# Designing an antibody against a DjlA N-terminal domain protein

The target is a co-chaperone DjlA N-terminal domain-containing protein from Bacteroidota, possibly a single domain of it: MGLFDKVFKSAPSGDEKFTQQESFAAVALAVAGADGSVSTQEWNSIVTYIRRLRIYDNFSGPAFDKLFDKLFSKLKKEGPGALVDAAKDGLGDDLKMTAFACAVDIALADGVLEDDEKDIINQLAEALAVDEKTAISIIEVMIIKNKC

The starting binder is an antibody Fv: VH: EVQLQESGPSLVKPSQTLSLTCSVTGDSLFALSRSWIRKFPGNKLEYMGYIFFLDDTDYHPSLKSRISITRDTSKNQHYLQLSSVTTEDTATYYCANGSGDYWGEGTLVTVSA VL: DIVLTQSPATLSVTPGDSVSLSCRASQSIENDLHWYQQKSHESPRLLIKYESELMSGIPSRFSGSGSGTDFTLSINSVETEDFGMYFCQQDFSDPLTFGGGTKLEIK

Modelled complex:
């Protein structure tokens, strides 16, 4: 009875449910870091979106540092698909299209979509349940937006 | 590989403003916040302050009235201004990222008449 | 401000010795305690973050332990390249602070 309790059950493990704040940032980072690195332009785009989003209004600098330390570590160890998987359940339905649109915009920050970014964007559309017609429309609009 | 480099004057007169620039090159994924640290003669380190990517700052209370940390994201630089310096501000000044993974080489600044 | 008190101030050892460096916080900082090494004429180098997480590329002879207010950096079988200054640093509460340092020197 008392012998088993302390050995096994002391460590909370594997609770990977992301908050809304972690989920949005994870989506952005997964697309930006699709090839294992993030460009300065992509990072600046992520920062611009975080500055504008109301879900971050109560975040302090230290909270952001811890959030991104967690996400960069997961990206490096497990790759961008793992960020997408962790994020899909943390975004409410009303933010899934917002996150997809922002991710496509961020992926275009350096002017072109690389094959790795296209693959992650496809995975993201599936994970966030963005229908094909809507996904194509969002991608086309973001290409127009980033033309110059 | 991320690299940080301090630049600015090595000699400043008392009552002047010390101005330093930190330039960041390479992959900057791990540099979420930007900071300034100084090392006094006698090996004492002081965390002077930092600026987060949303431009919020936090300064050491003893420096609050005379320190300013700013940044220019487009140049991937951040800056230190320390006004009204005295000889007690003589130190080696380092820039670093917030998590402390990357540090500049440091620059010795001497405050002398 | 959270004060970090490091002891001893100087530790003189022979290569091959095992040593422990202490860092005591003036209040609980949970596990938000990090360890840096600084050799002569070099910049500080992060060894351990969050009390016990060894940074990539740091030899396994370095380890960290403790929590709350009492923290220890251990070096098992000191090597000649390990001599220098060691600092603890906390980021639990603003302002961020460093300990006074421990000098590890050859005997």

Binder residues are marked HC (heavy chain) or LC (light chain) and numbered sequentially along each chain. Unmarked residues belong to the target.

The site is mostly helical. It includes a hydrophobic group (Trp43, Val47, Ile50, Phe64, Phe68, Phe72), the compact pair Gly61 and Pro62, and the charged Arg51, Asp65, Lys66 and Asp69. All structures and binding outcomes here are computed, not measured.

Each mutant is compared with the baseline, the best design so far. Its mutations carry forward only if it becomes the new baseline.

## HC Phe52→Asn and HC Leu54→Tyr

HC Phe52 rests against Gly61 and Pro62. HC Leu54 touches Ile50, Arg51 and Phe64, with a backbone hydrogen bond to Arg51. How does this pair rate as a change to binding?

Result: Very harmful, the prediction says. No reliable bound structure emerges. Losing the aromatic cover over Gly61 and Pro62 is a plausible cause, but the two mutations cannot be separated.

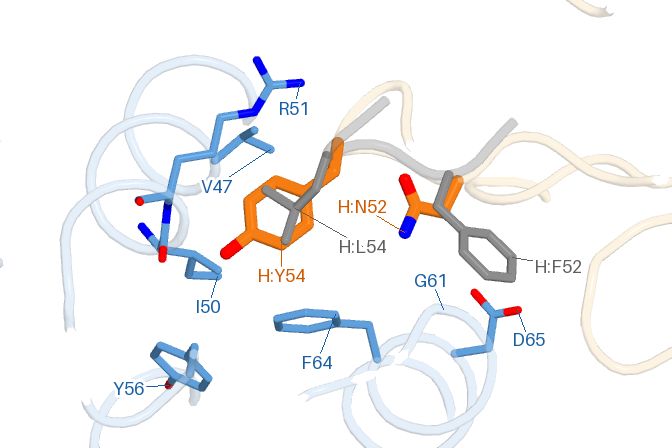
HC Leu54→Tyr and HC Phe52→Asn, with old side chains gray, new ones orange, and target residues including Ile50, Arg51, Gly61 and Phe64 blue. Here and below, any dashes link polar atoms that lie close in one sampled model; the description keeps to bonds found in a majority of the models.

## HC Leu29→Tyr and HC Ser33→Thr

HC Leu29 contacts Ser37 and Val38, while HC Ser33 hydrogen-bonds to Asp65. With these mutations, would the complex be more or less stable?

Result: More stable, as modelled, and this mutant becomes the baseline. HC Thr33 keeps the hydrogen bond and adds packing against Gly61 and Asp65, while HC Tyr29 has no consistent partner. The binder shifts, gaining a hydrogen bond from LC Asn31 to Lys66 but losing the backbone bond to Arg51. Threonine's extra methyl may improve the fit, though either mutation could be responsible.

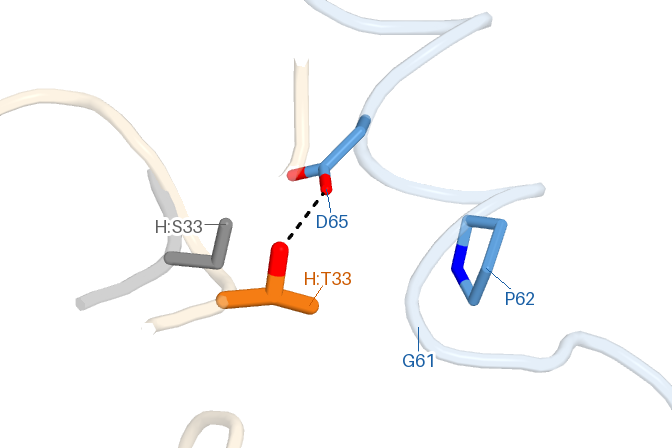
HC Ser33→Thr beside Gly61, Pro62 and Asp65.

## HC Thr33→Lys and LC Asp32→Glu

HC Thr33 sits against Gly61 and bonds to Asp65, and LC Asp32 forms a salt bridge with Lys66. Is binding worse or better with these mutations?

Result: Predicted to be far worse, with no convincing placement of the binder. Both new charges look complementary to the target, so the longer side chains may simply not fit.

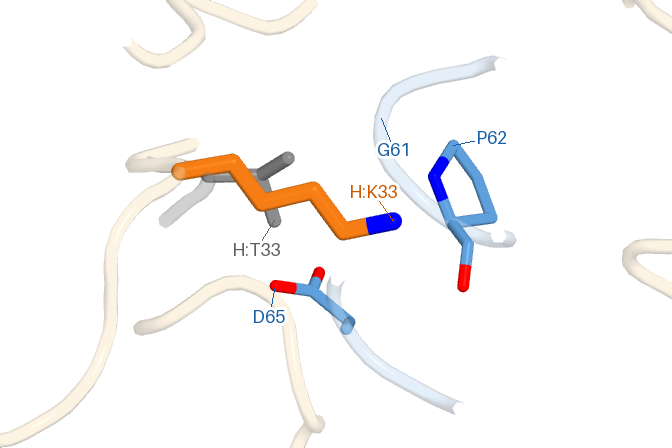
HC Thr33→Lys overlaid on the baseline pose, near Gly61, Pro62 and Asp65.

## HC Phe30→Pro and HC Leu54→Pro

HC Phe30 lies against Val38, Trp43 and Phe72, and HC Leu54 against Arg51. Might two prolines make this a weaker binder?

Result: Not weaker, just about equivalent in the prediction, so the baseline stays. HC Pro30 contacts Trp43 and makes a backbone hydrogen bond to it, while HC Pro54 only grazes Arg51. The binder moves, bringing HC Tyr29 onto Trp43, Asp69 and Phe72, which may offset the lost packing.

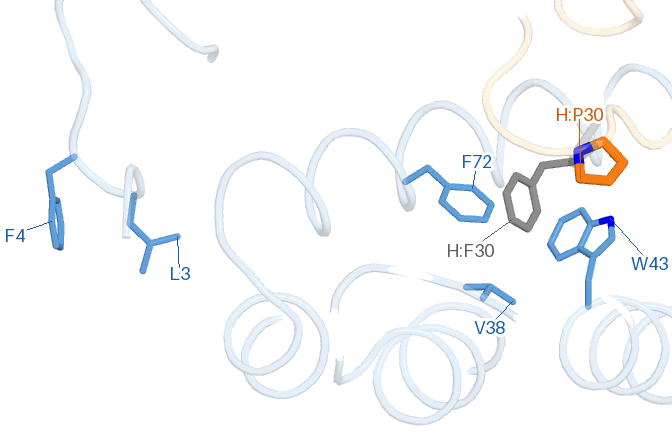
HC Phe30→Pro with Val38, Trp43 and Phe72.

## HC Asp56→Val and LC Tyr50→Lys

HC Asp56 forms a salt bridge with Arg51, and LC Tyr50 leans on Lys66. Would these mutations compromise the binder's hold?

Result: Yes, the computed hold is weaker. HC Val56 hardly reaches Arg51, and LC Lys50 makes no lasting contact. LC Asp91 gains a salt bridge to Lys66 in the shifted complex, but LC Asn31 loses its bond there. Removing an acid near Arg51 and adding a positive charge near Lys66 could both contribute.

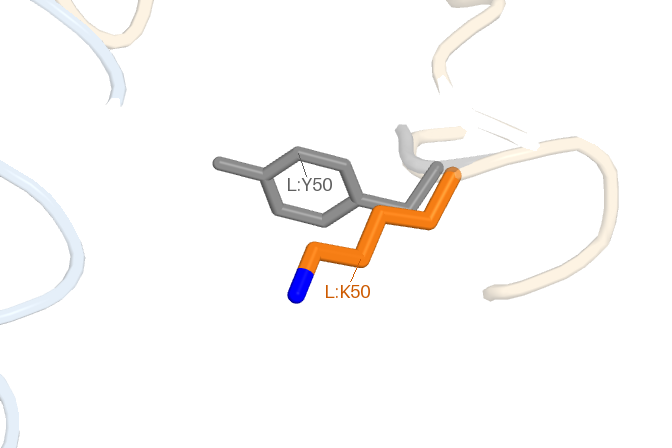
LC Tyr50→Lys, with the old binder overlaid on the new pose and no target residue close enough to draw.

## LC Leu96→Tyr

LC Leu96 nestles against Pro62. Is binding enhanced by tyrosine here?

Result: No, predicted binding is greatly diminished. LC Tyr96 scarcely meets Pro62, and the binder shifts. HC Tyr50 loses Gly61 and Pro62, and HC Phe52 loses Phe64. The larger ring probably disrupts a close fit of both chains around Pro62.

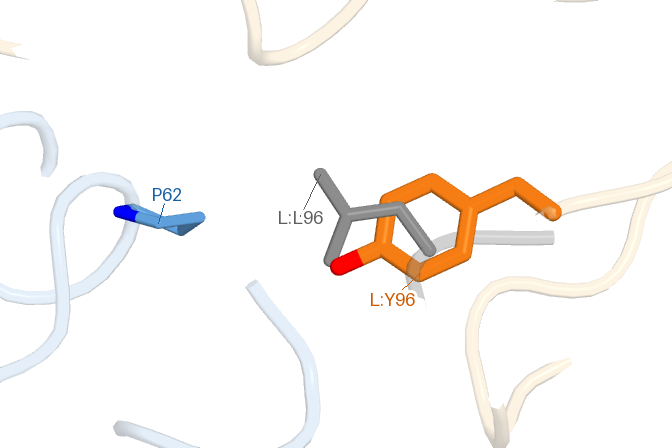
LC Leu96→Tyr beside Pro62.

## HC Asp27→Ile and LC Asp32→Tyr

HC Asp27 has no regular target contact, whereas LC Asp32 pairs with Lys66. How do these mutations rate for binding?

Result: Harmful, according to the model. HC Ile27 remains unengaged, and LC Tyr32 merely brushes Phe59. The Lys66 salt bridge disappears and, as the binder moves, so do the links from LC Asn31 to Lys66 and LC Lys49 to Asp69. Losing this polar network is the likely cost.

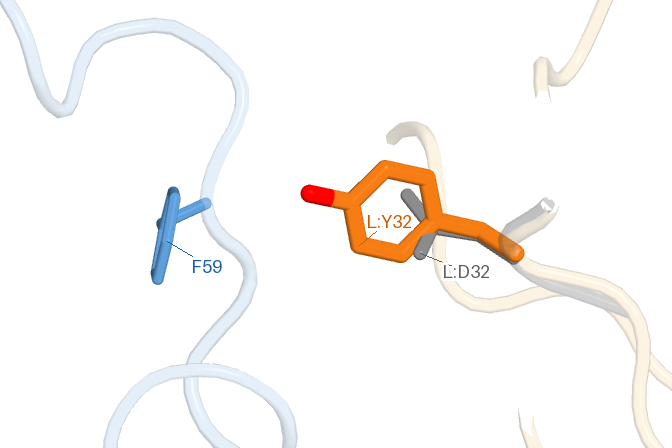
LC Asp32→Tyr near Phe59, with the old binder overlaid on the new pose.

## HC Phe30→Met and HC Thr33→Ile

HC Phe30 covers Val38, Trp43 and Phe72, while HC Thr33 touches Gly61 and bonds to Asp65. If these mutations went in, would the complex be more or less stable?

Result: About equally stable, by prediction, and the baseline is unchanged. HC Met30 retains only Phe72. HC Ile33 loses the hydrogen bond but contacts Gly61, Pro62 and Asp65, suggesting that packing by a branched side chain can stand in for that bond.

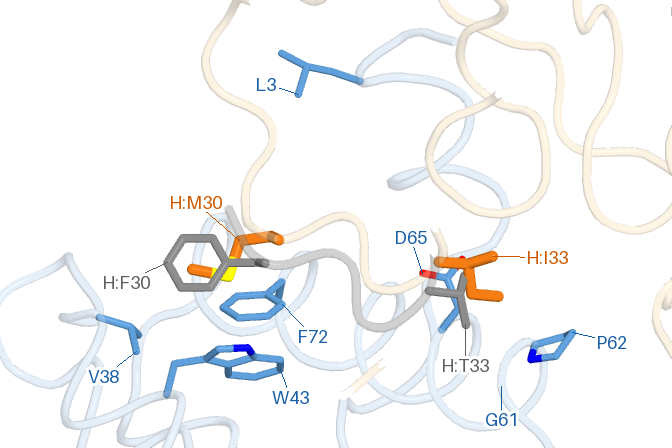
HC Thr33→Ile and HC Phe30→Met with Trp43, Gly61, Pro62, Asp65 and Phe72.

## HC Thr33→Pro and HC Leu54→Trp

HC Thr33 engages Gly61 and Asp65, and HC Leu54 touches Arg51. Is binding worse or better with this pair?

Result: Much worse, as computed, with no dependable bound arrangement. Proline removes the hydroxyl and constrains the backbone, while tryptophan adds considerable bulk. Either could be at fault.

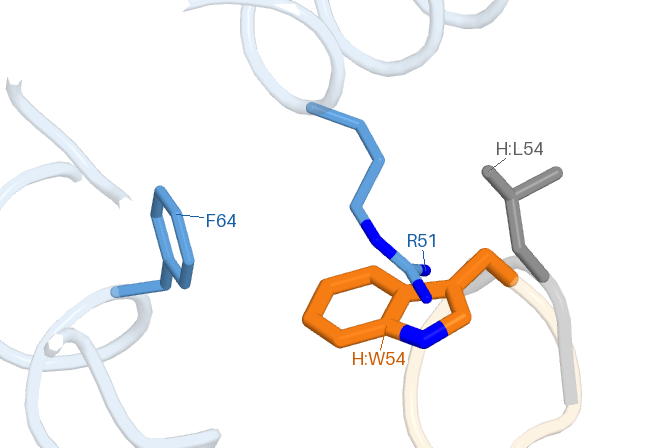
HC Leu54→Trp overlaid on the baseline pose, near Arg51 and Phe64.

## HC Ser99→Tyr

HC Ser99, in the third heavy-chain binding loop, hydrogen-bonds to Asp69. Does tyrosine make this a weaker binder?

Result: Yes, a far weaker one in the prediction, and its position on the target is uncertain. A large, rigid ring probably lacks room here.

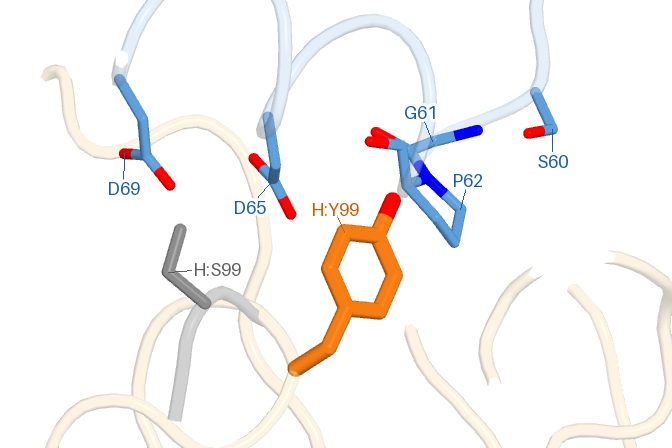
HC Ser99→Tyr overlaid on the baseline pose, near Pro62, Asp65 and Asp69.

## HC Leu54→Phe and LC Met55→Leu

HC Leu54 rests on Arg51, and LC Met55 has no persistent target contact. Would these mutations compromise the hold?

Result: Unlikely; the hold is expected to tighten, and this mutant becomes the baseline. HC Phe54 still meets Arg51, LC Leu55 stays unengaged, and LC Glu53 comes close to the like-charged Asp69. An aromatic face may suit arginine's positive group, but the contacts do not clearly explain the gain.

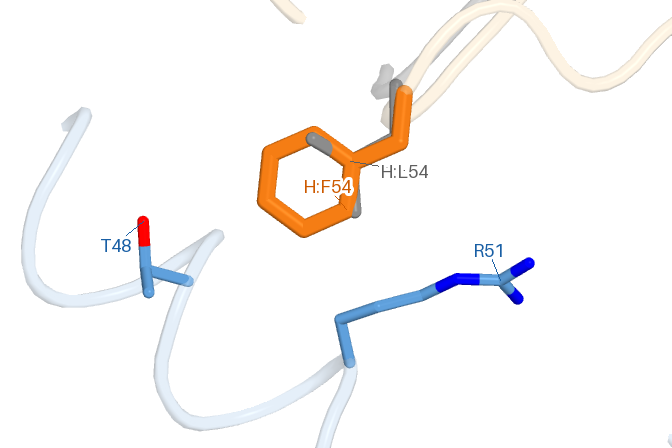
HC Leu54→Phe with Thr48 and Arg51.

## HC Leu32→Phe and HC Ser99→Ile

In this baseline, HC Leu32 contacts Trp43 and HC Ser99 just skims Asp65. Is binding enhanced in this mutant?

Result: Yes, modelled binding is enhanced, and both mutations join the baseline. HC Phe32 presses against Asp65 and Phe68, HC Ile99 lightly touches Asp65 and Asp69, and HC Thr33 gains a backbone hydrogen bond to Asp65. Aromatic packing against Phe68 may help, although neither mutation is tested alone.

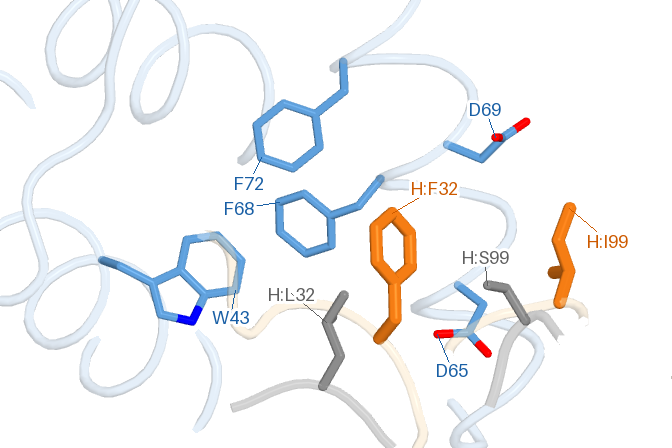
HC Leu32→Phe and HC Ser99→Ile with Trp43, Asp65, Phe68 and Asp69.

## HC Phe53→Ile

HC Phe53 now reaches Trp43, Val47, Ile50, Phe64 and Phe68. How does isoleucine rate as a change to binding?

Result: Beneficial, the prediction says, and this mutant becomes the baseline. HC Ile53 keeps only Val47. Elsewhere, HC Phe30 gains Val38 and HC Thr33 gains Pro62, while HC Tyr29 loses Phe72 and HC Thr33 loses its backbone bond. The contacts alone do not explain the gain; perhaps a smaller side chain lets neighbouring rings settle better.

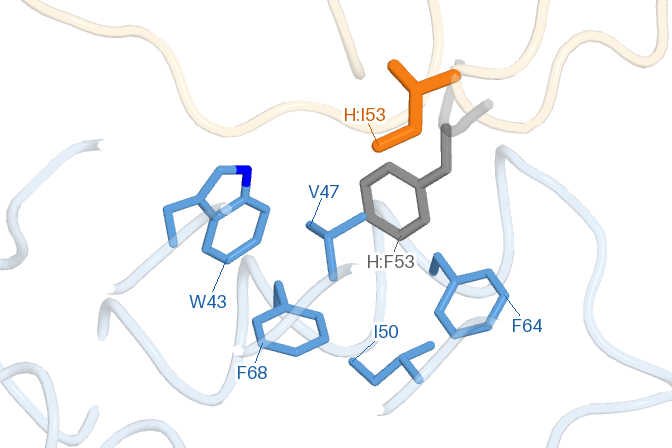
HC Phe53→Ile with Trp43, Val47, Ile50, Phe64 and Phe68.

## HC Thr33→Asn and LC Asn31→Trp

HC Thr33 fits against Gly61 and Pro62 and hydrogen-bonds to Asp65, while LC Asn31 bonds to Lys66. Would these mutations leave the complex more or less stable?

Result: Much less stable, as computed, and no trustworthy structure results. Asparagine may fit less snugly than threonine, and tryptophan may crowd the polar contacts at Lys66. Their separate effects are unknown.

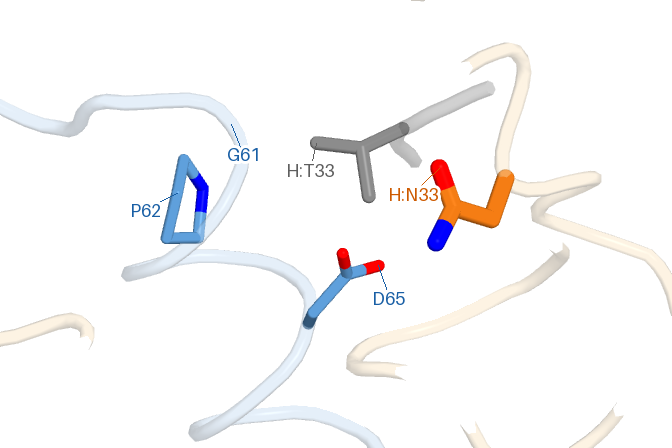
HC Thr33→Asn overlaid on the baseline pose, near Gly61, Pro62 and Asp65.

## Which design comes out best?

The best design carries HC Leu29→Tyr, HC Leu32→Phe, HC Ser33→Thr, HC Phe53→Ile, HC Leu54→Phe, HC Ser99→Ile and LC Met55→Leu. It is predicted to bind far better than the start, with a confidently modelled interface.

Its sequence is: VH: EVQLQESGPSLVKPSQTLSLTCSVTGDSYFAFTRSWIRKFPGNKLEYMGYIFIFDDTDYHPSLKSRISITRDTSKNQHYLQLSSVTTEDTATYYCANGIGDYWGEGTLVTVSA VL: DIVLTQSPATLSVTPGDSVSLSCRASQSIENDLHWYQQKSHESPRLLIKYESELLSGIPSRFSGSGSGTDFTLSINSVETEDFGMYFCQQDFSDPLTFGGGTKLEIK

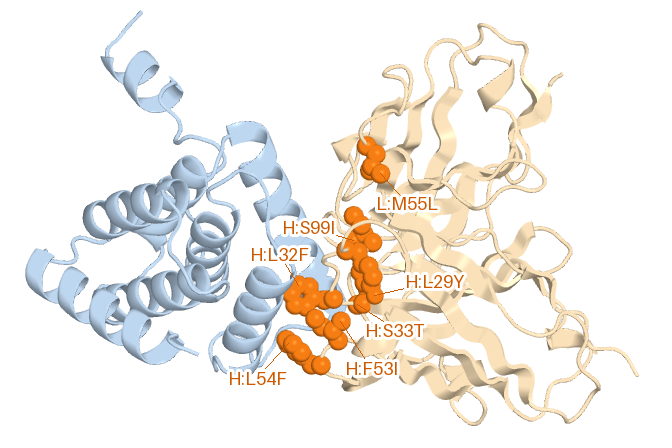
The whole final complex, with the target pale blue, the binder pale orange and side chains that differ from the start as orange spheres.

## What does this target want from a binder?

The predictions favor a hydrophobic heavy-chain surface. HC Phe30 and HC Phe32 together cover Trp43, Phe64, Phe68 and Phe72, and HC Phe54 meets Val47, Ile50 and Arg51. At HC 53, isoleucine is preferred to phenylalanine despite touching less.

Around Gly61 and Pro62, they favor a close fit from HC Tyr50, HC Phe52, LC Leu96 and a compact, branched residue at HC 33, where threonine also bonds to Asp65. On the light chain, they favor keeping LC Asn31, LC Asp32 and LC Tyr50 around Lys66, with LC Lys49 opposite Asp69.

The clearest thing to avoid is tyrosine at LC 96 or HC 99. Paired mutations argue more tentatively against lysine, proline or asparagine at HC 33, tyrosine or tryptophan at HC 54, removing the ring at HC 52 or the acid at HC 56, and disturbing the partners of Lys66.